Student: The target is DcrB-related protein from Saccharothrix: MTTPPKPTRTRPSITIDLPAGWFFKESYTLLEPTGRANVIVSSEPLDPAITAREYAETQGGLLAGEFPGYEPLGDIQPWRVRGVAEAWLREFSWRPEGSDPVCQIQAYTVRRGRGFTATATTTRAEMWDHRRVLTDVLRSIAVDPGAADAMAATQPAADAVTSTDRPAAGAELSR

The starting nanobody, numbered sequentially along its chain, is: QVQLQESGGGLVQAGGSLRLSCAASGNISRFNIMGWYRQAPGKEREFVAAIYNLGSTFYADSVKGRFTISRDNAKNTVYLQMNSLKPEDTAVYYCASIDRDYWGQGTQVTVSS

Backbone model:
Amino acid sequence: MTTPPKPTRTRPSITIDLPAGWFFKESYTLLEPTGRANVIVSSEPLDPAITAREYAETQGGLLAGEFPGYEPLGDIQPWRVRGVAEAWLREFSWRPEGSDPVCQIQAYTVRRGRGFTATATTTRAEMWDHRRVLTDVLRSIAVDPGAADAMAATQPAADAVTSTDRPAAGAELSR
Amino acid sequence: QVQLQESGGGLVQAGGSLRLSCAASGNISRFNIMGWYRQAPGKEREFVAAIYNLGSTFYADSVKGRFTISRDNAKNTVYLQMNSLKPEDTAVYYCASIDRDYWGQGTQVTVSS
């Protein structure tokens, strides 16, 4: 793994009270300036005994069962995310209703009772115009980049506010 | 450790055809994405075509309808059939395992007008 890309700036953050029994579900959305691609990173609570491989397999089952026209492009493969021991990557296509087919690249990992899914999205027709940038963004992800990484790297990007009403897993350009 | 070797390049008239082959020396089943890139003198290497191990194919706009990528896993070989060749297709063509970042040495294709 090469060194991560340098973040360009910290982003604004918010705080909010959490009612008893509620839980946080956070996400970041990165948009390509012309609207032709995006990356959405999200997390959810997860049984701490579930491995990154098992989490990735569960996500694959949901995709195959719920996404119209789902087509895996390649096998799930090892991926690297800073701050975790294990990560996995999946590339696939599917057809949102009333839309052209899209391609997505998902990276999966787990840490401290949370499952993380990062989803890069573009149209199938433009997949190879954007794939390098999208995989570079996915490669730059670090979980818990705090004090352990501060001495070895430039400052990480700041957290984002929740940007959409869409479900965290399997996010896409259109729906 | 895995070596990729291209063959099939050469000189061809515009409108002609060539078939490039890429033989792998190792276990190709570990490669999800095989592809072809090309580089003309003084230009950056550019994407031509990719094939995923499950069979899906992708092409650069400049070659769609003229080039066909295919994969024979039993022979550890990837092919690029190039039809209706144009002078702007002149380049060194590189085979790659894109997901593993392994590259061949390249084979020259020259299309005369």

Tutor: All structures and binding effects discussed here are inferred by computation, not observed in experiments.

Student: What does F58D do, in the binder's CDR2?

Tutor: It is disfavored by the calculation. F58 lies against the target's L73, C103, R124, M127 and W128. Aspartate forms a salt bridge with R124 and a hydrogen bond to W128, but loses L73, C103 and M127, and the pose shifts. The new polar contacts apparently cannot repay the lost hydrophobic packing, so the starting design remains the incumbent, our best so far.

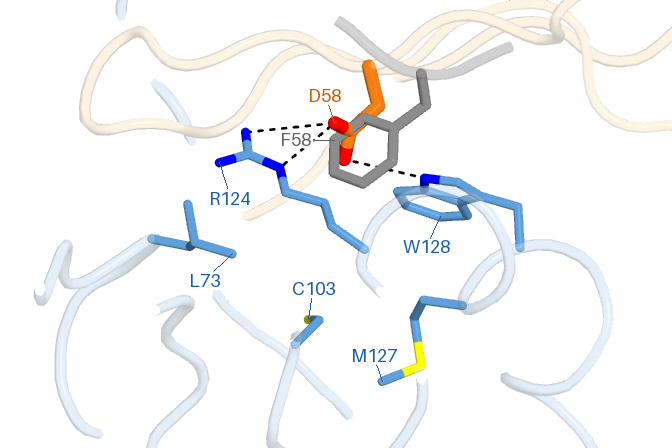
F58D beside target L73, C103, R124, M127 and W128, with the old side chain gray, the new one orange and target residues blue. In every panel, a dashed line is a polar contact in that particular model; the text follows the consensus of the predictions, so the two can differ.

Student: What about I33R in CDR1, with A50M and Y52H in CDR2?

Tutor: The calculation strongly disfavors them and cannot place the binder reliably. All three original residues touch the target's W128, and Y52 also meets L73 and hydrogen-bonds to E91. Added charge and bulk may disrupt the fit around the tryptophan, but no single mutation can be blamed.

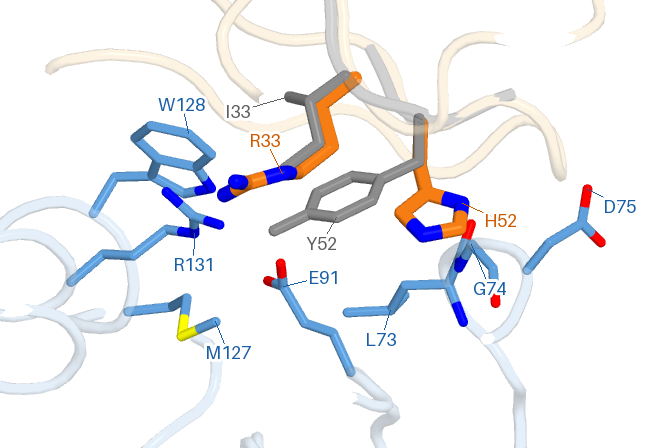
Y52H and I33R, laid onto the earlier pose, near target L73, E91, W128 and R131.

Student: And if the step combines I33M, Y52H and F58R?

Tutor: That is also heavily disfavored, with no dependable binding geometry. Histidine cannot match tyrosine's reach toward the target's E91, and arginine would put a charge on the greasy patch beside the target's R124. Both are plausible costs, though inseparable here from I33M.

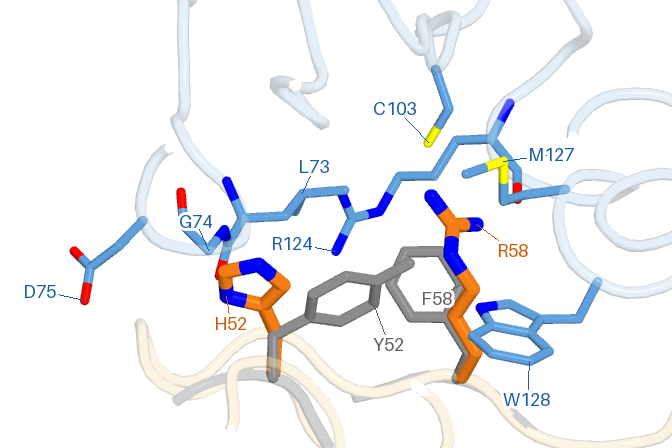
Y52H and F58R, laid onto the earlier pose, near target L73, C103, R124, M127 and W128.

Student: How do Y52I, L54G and the CDR3 mutation I98V fare together?

Tutor: They are strongly disfavored, and the binder's placement is uncertain. L54 in CDR2 normally covers the target's loop at P72, L73 and G74, while I98 touches W128. Every replacement is smaller, and isoleucine lacks tyrosine's hydroxyl, so the combination may remove too much contact.

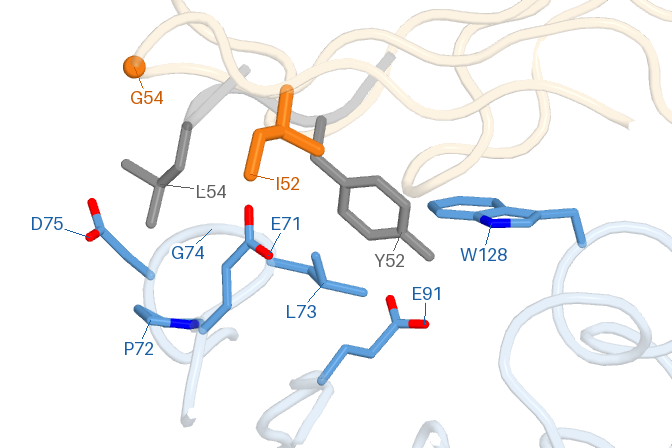
Y52I and L54G near target P72, L73, G74, E91 and W128.

Student: What happens with I98R alone?

Tutor: The calculation disfavors it. Isoleucine's contact with the target's W128 disappears, and arginine finds no lasting partner. The binder's R100 also ends up near the target's R132, suggesting that extra positive charge is unwelcome on this side.

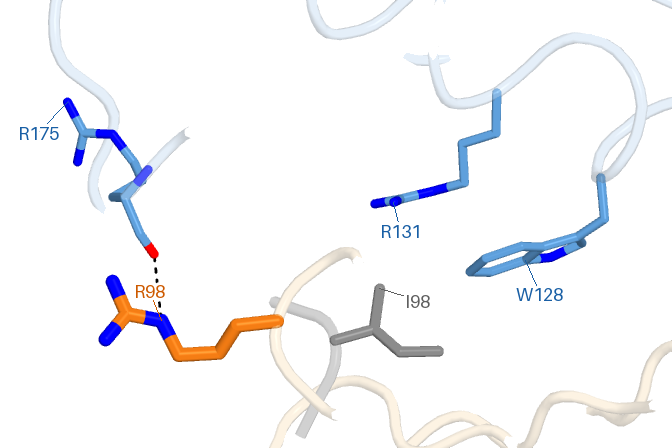
I98R with target W128, R131 and R175.

Student: And I33L?

Tutor: This step is disfavored too. Leucine still touches the target's W128 and adds R131, so the contacts do not explain the result. Isoleucine's branching may simply fit better.

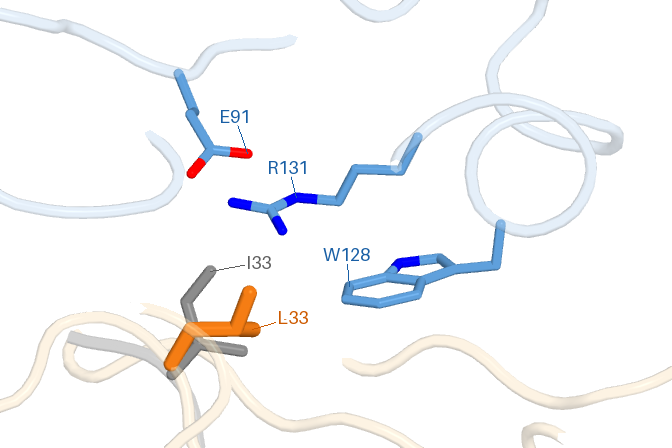
I33L with target E91, W128 and R131.

Student: What does F58L give?

Tutor: It is disfavored by a wide margin, and no trustworthy pose emerges. Leucine is hydrophobic, but probably lacks the breadth of a flat ring for spanning the target's L73, C103, R124, M127 and W128. The starting design is still the incumbent.

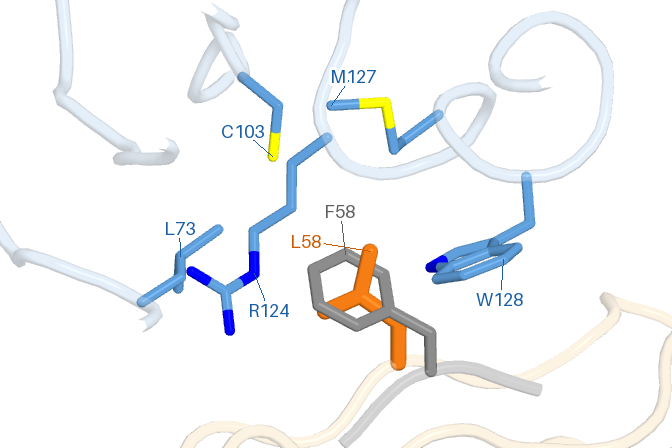
F58L with target L73, C103, R124, M127 and W128.

Student: What about N53S and S56R in CDR2, together with I98P?

Tutor: This combination is favored by the calculation and becomes the incumbent. S56 had a hydrogen bond to the target's E71. R56 makes a salt bridge there and lies along L73 and R124, despite sharing the latter's charge. S53 gives up asparagine's hydrogen bond to the target's D75, and P98 only grazes W128.

Meanwhile, the binder's Y52 gains hydrogen bonds to W128 and R131, and L54 bonds backbone to backbone with L73. These gains may outweigh the losses, but the credit belongs to the three mutations jointly.

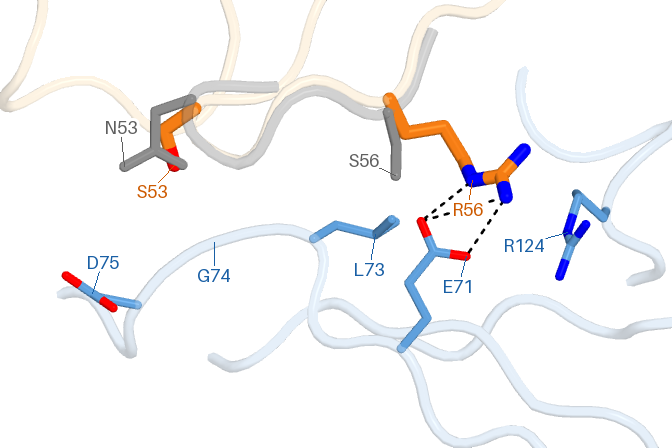
S56R and N53S with target E71, L73, G74, D75 and R124.

Student: On that incumbent, what does F58Y do?

Tutor: The calculation strongly disfavors it. Tyrosine hydrogen-bonds to the backbone of the target's R124 and still touches R124 and W128, but leaves L73, C103 and M127. The pose moves, breaking the bonds from binder Y52 to R131 and from L54 to L73. The site seems unable to take the extra hydroxyl without displacing the ring.

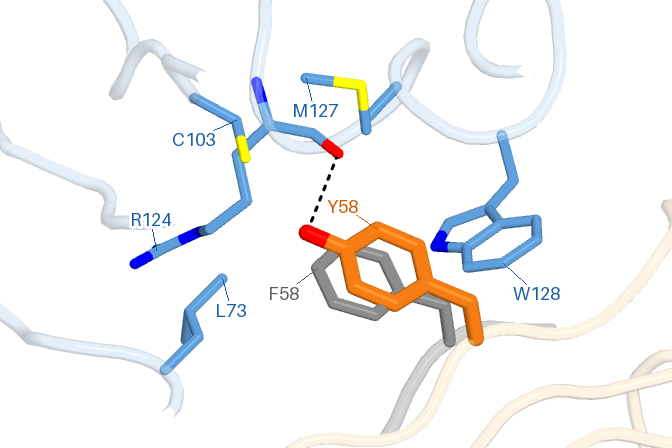
F58Y with target L73, C103, R124, M127 and W128.

Student: How does L54P come out?

Tutor: It comes out disfavored. Proline keeps contact with the target's L73 and G74 but loses P72 and the backbone bond to L73, perhaps because it has no amide hydrogen to donate. As the binder shifts, its N32 trades hydrogen bonds to the target's D75 and Q77 for one to L73.

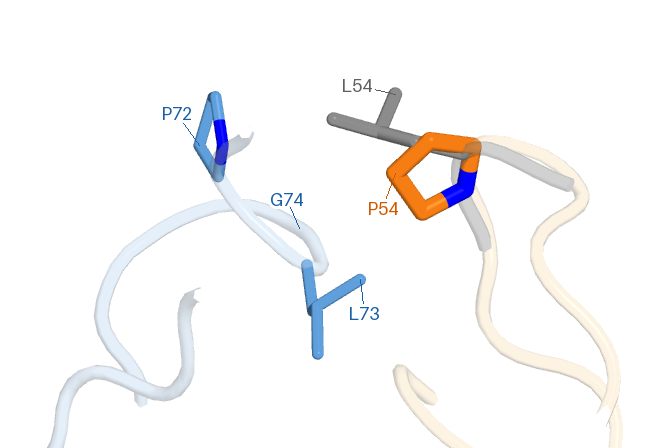
L54P with target P72, L73 and G74, the old binder laid onto the new pose.

Student: And Y52A?

Tutor: That mutation is heavily disfavored. Tyrosine packs against the target's L73, E91 and W128 and hydrogen-bonds to E91, W128 and R131, whereas alanine reaches only L73. The pose changes, and the binder's D99 loses its salt bridge to R131. New bonds from binder S53 to L73 apparently cannot replace the ring and hydroxyl.

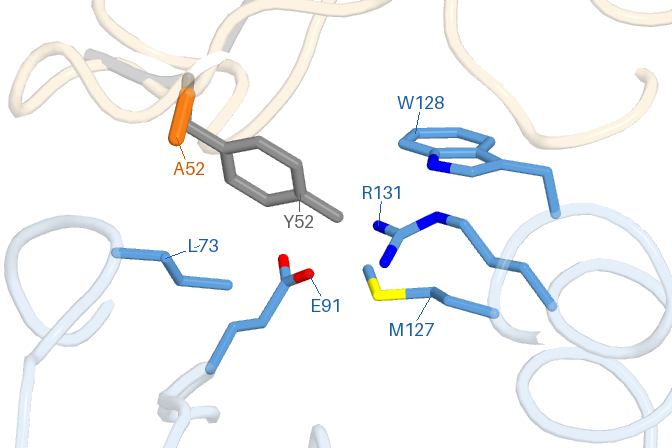
Y52A with target L73, E91, M127, W128 and R131.

Student: What about R100N in CDR3?

Tutor: The calculation favors it, so it joins N53S, S56R and I98P in the incumbent. R100 only brushes the target's Q77, and asparagine has no persistent contact, so direct interactions do not explain the gain. Removing a positive charge near an arginine-rich target surface may help.

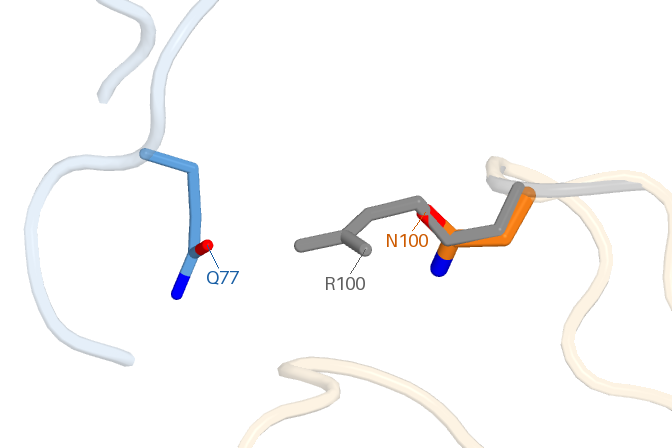
R100N with target Q77.

Student: Suppose the step is I33Y, L54N and F58D.

Tutor: It is strongly disfavored, with no reliable pose. The mutations put a larger side chain by the target's W128, a polar one against the P72 to G74 loop, and a charge on the patch around M127. F58D was disfavored alone in the starting design, but its share here is unknown.

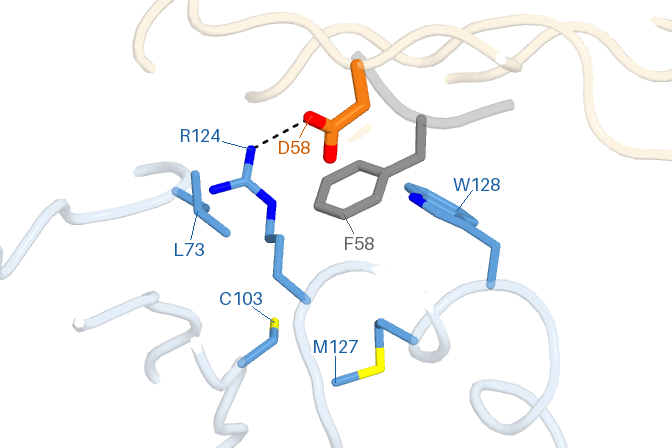
F58D with target L73, C103, R124, M127 and W128.

Student: What does F58I do?

Tutor: The calculation disfavors it sharply. Of phenylalanine's partners on the target, isoleucine keeps only W128. The binder's Y52 loses W128, and D99 loses its salt bridge to R139. New contacts, including binder Y37 with W128, do not appear to compensate. As with leucine, greasiness without the ring seems insufficient.

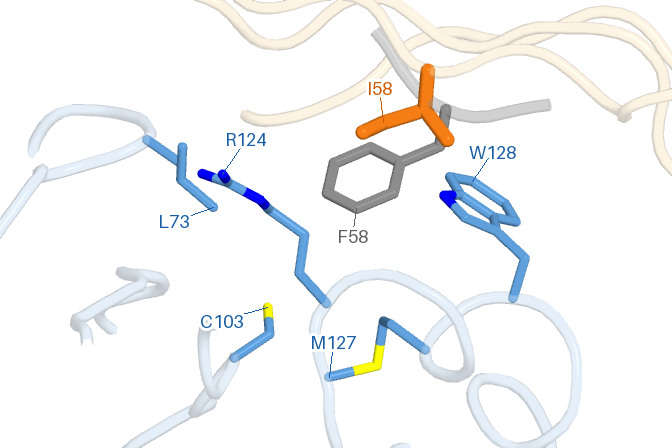
F58I with target L73, C103, R124, M127 and W128.

Student: And A50S, L54T and F58S together?

Tutor: They are strongly disfavored, leaving the binding geometry unresolved. Small hydroxyl-bearing residues replace nonpolar ones facing the target's W128, its P72 to G74 loop and the patch around M127. Lost hydrophobic packing is a likely cause, though the step cannot apportion it.

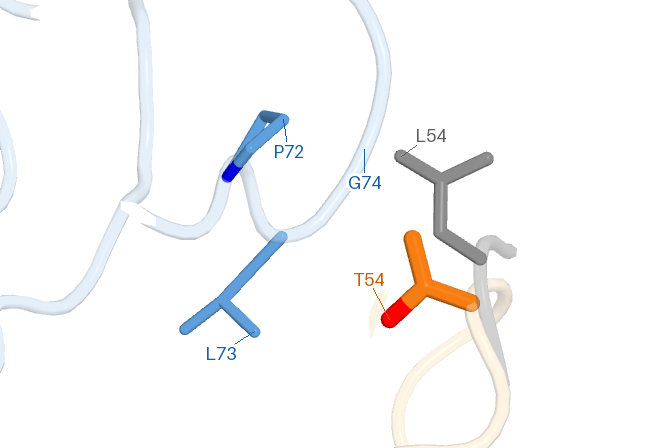
L54T with target P72, L73 and G74.

Student: Which design is best overall?

Tutor: The incumbent with N53S, S56R, I98P and R100N is favored over the start and has a confidently predicted interface: QVQLQESGGGLVQAGGSLRLSCAASGNISRFNIMGWYRQAPGKEREFVAAIYSLGRTFYADSVKGRFTISRDNAKNTVYLQMNSLKPEDTAVYYCASPDNDYWGQGTQVTVSS

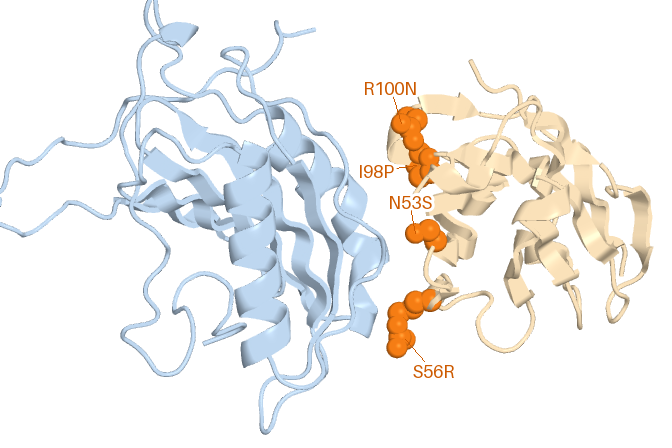
The final complex, with the target pale blue, the binder pale orange and side chains that differ from the start as orange spheres.

Student: What does this target want from a binder?

Tutor: The predictions favor a close nonpolar fit around the target's helical W128 and loop residue L73. The binder's I33, F47, A50, Y52 and F58 surround W128. Position 58 prefers phenylalanine to every replacement tried, even tyrosine. Position 52 suits tyrosine, whose ring packs while it hydrogen-bonds to the target's E91 and W128. Position 33 prefers isoleucine to leucine.

Along the target's loop, the favored design uses L54 for packing and a backbone bond, N32 for hydrogen bonds to D75 and Q77, and R56 to pair with E71, although R56 was never tried alone. In CDR3, the binder's acidic D99 pairs with the target's R131 and R139.

The predictions argue against arginine at binder positions 98 and 100, proline at 54, and shrinking the aromatics at 52 and 58. They also disfavor gaining a polar contact at 58 at the expense of its hydrophobic fit.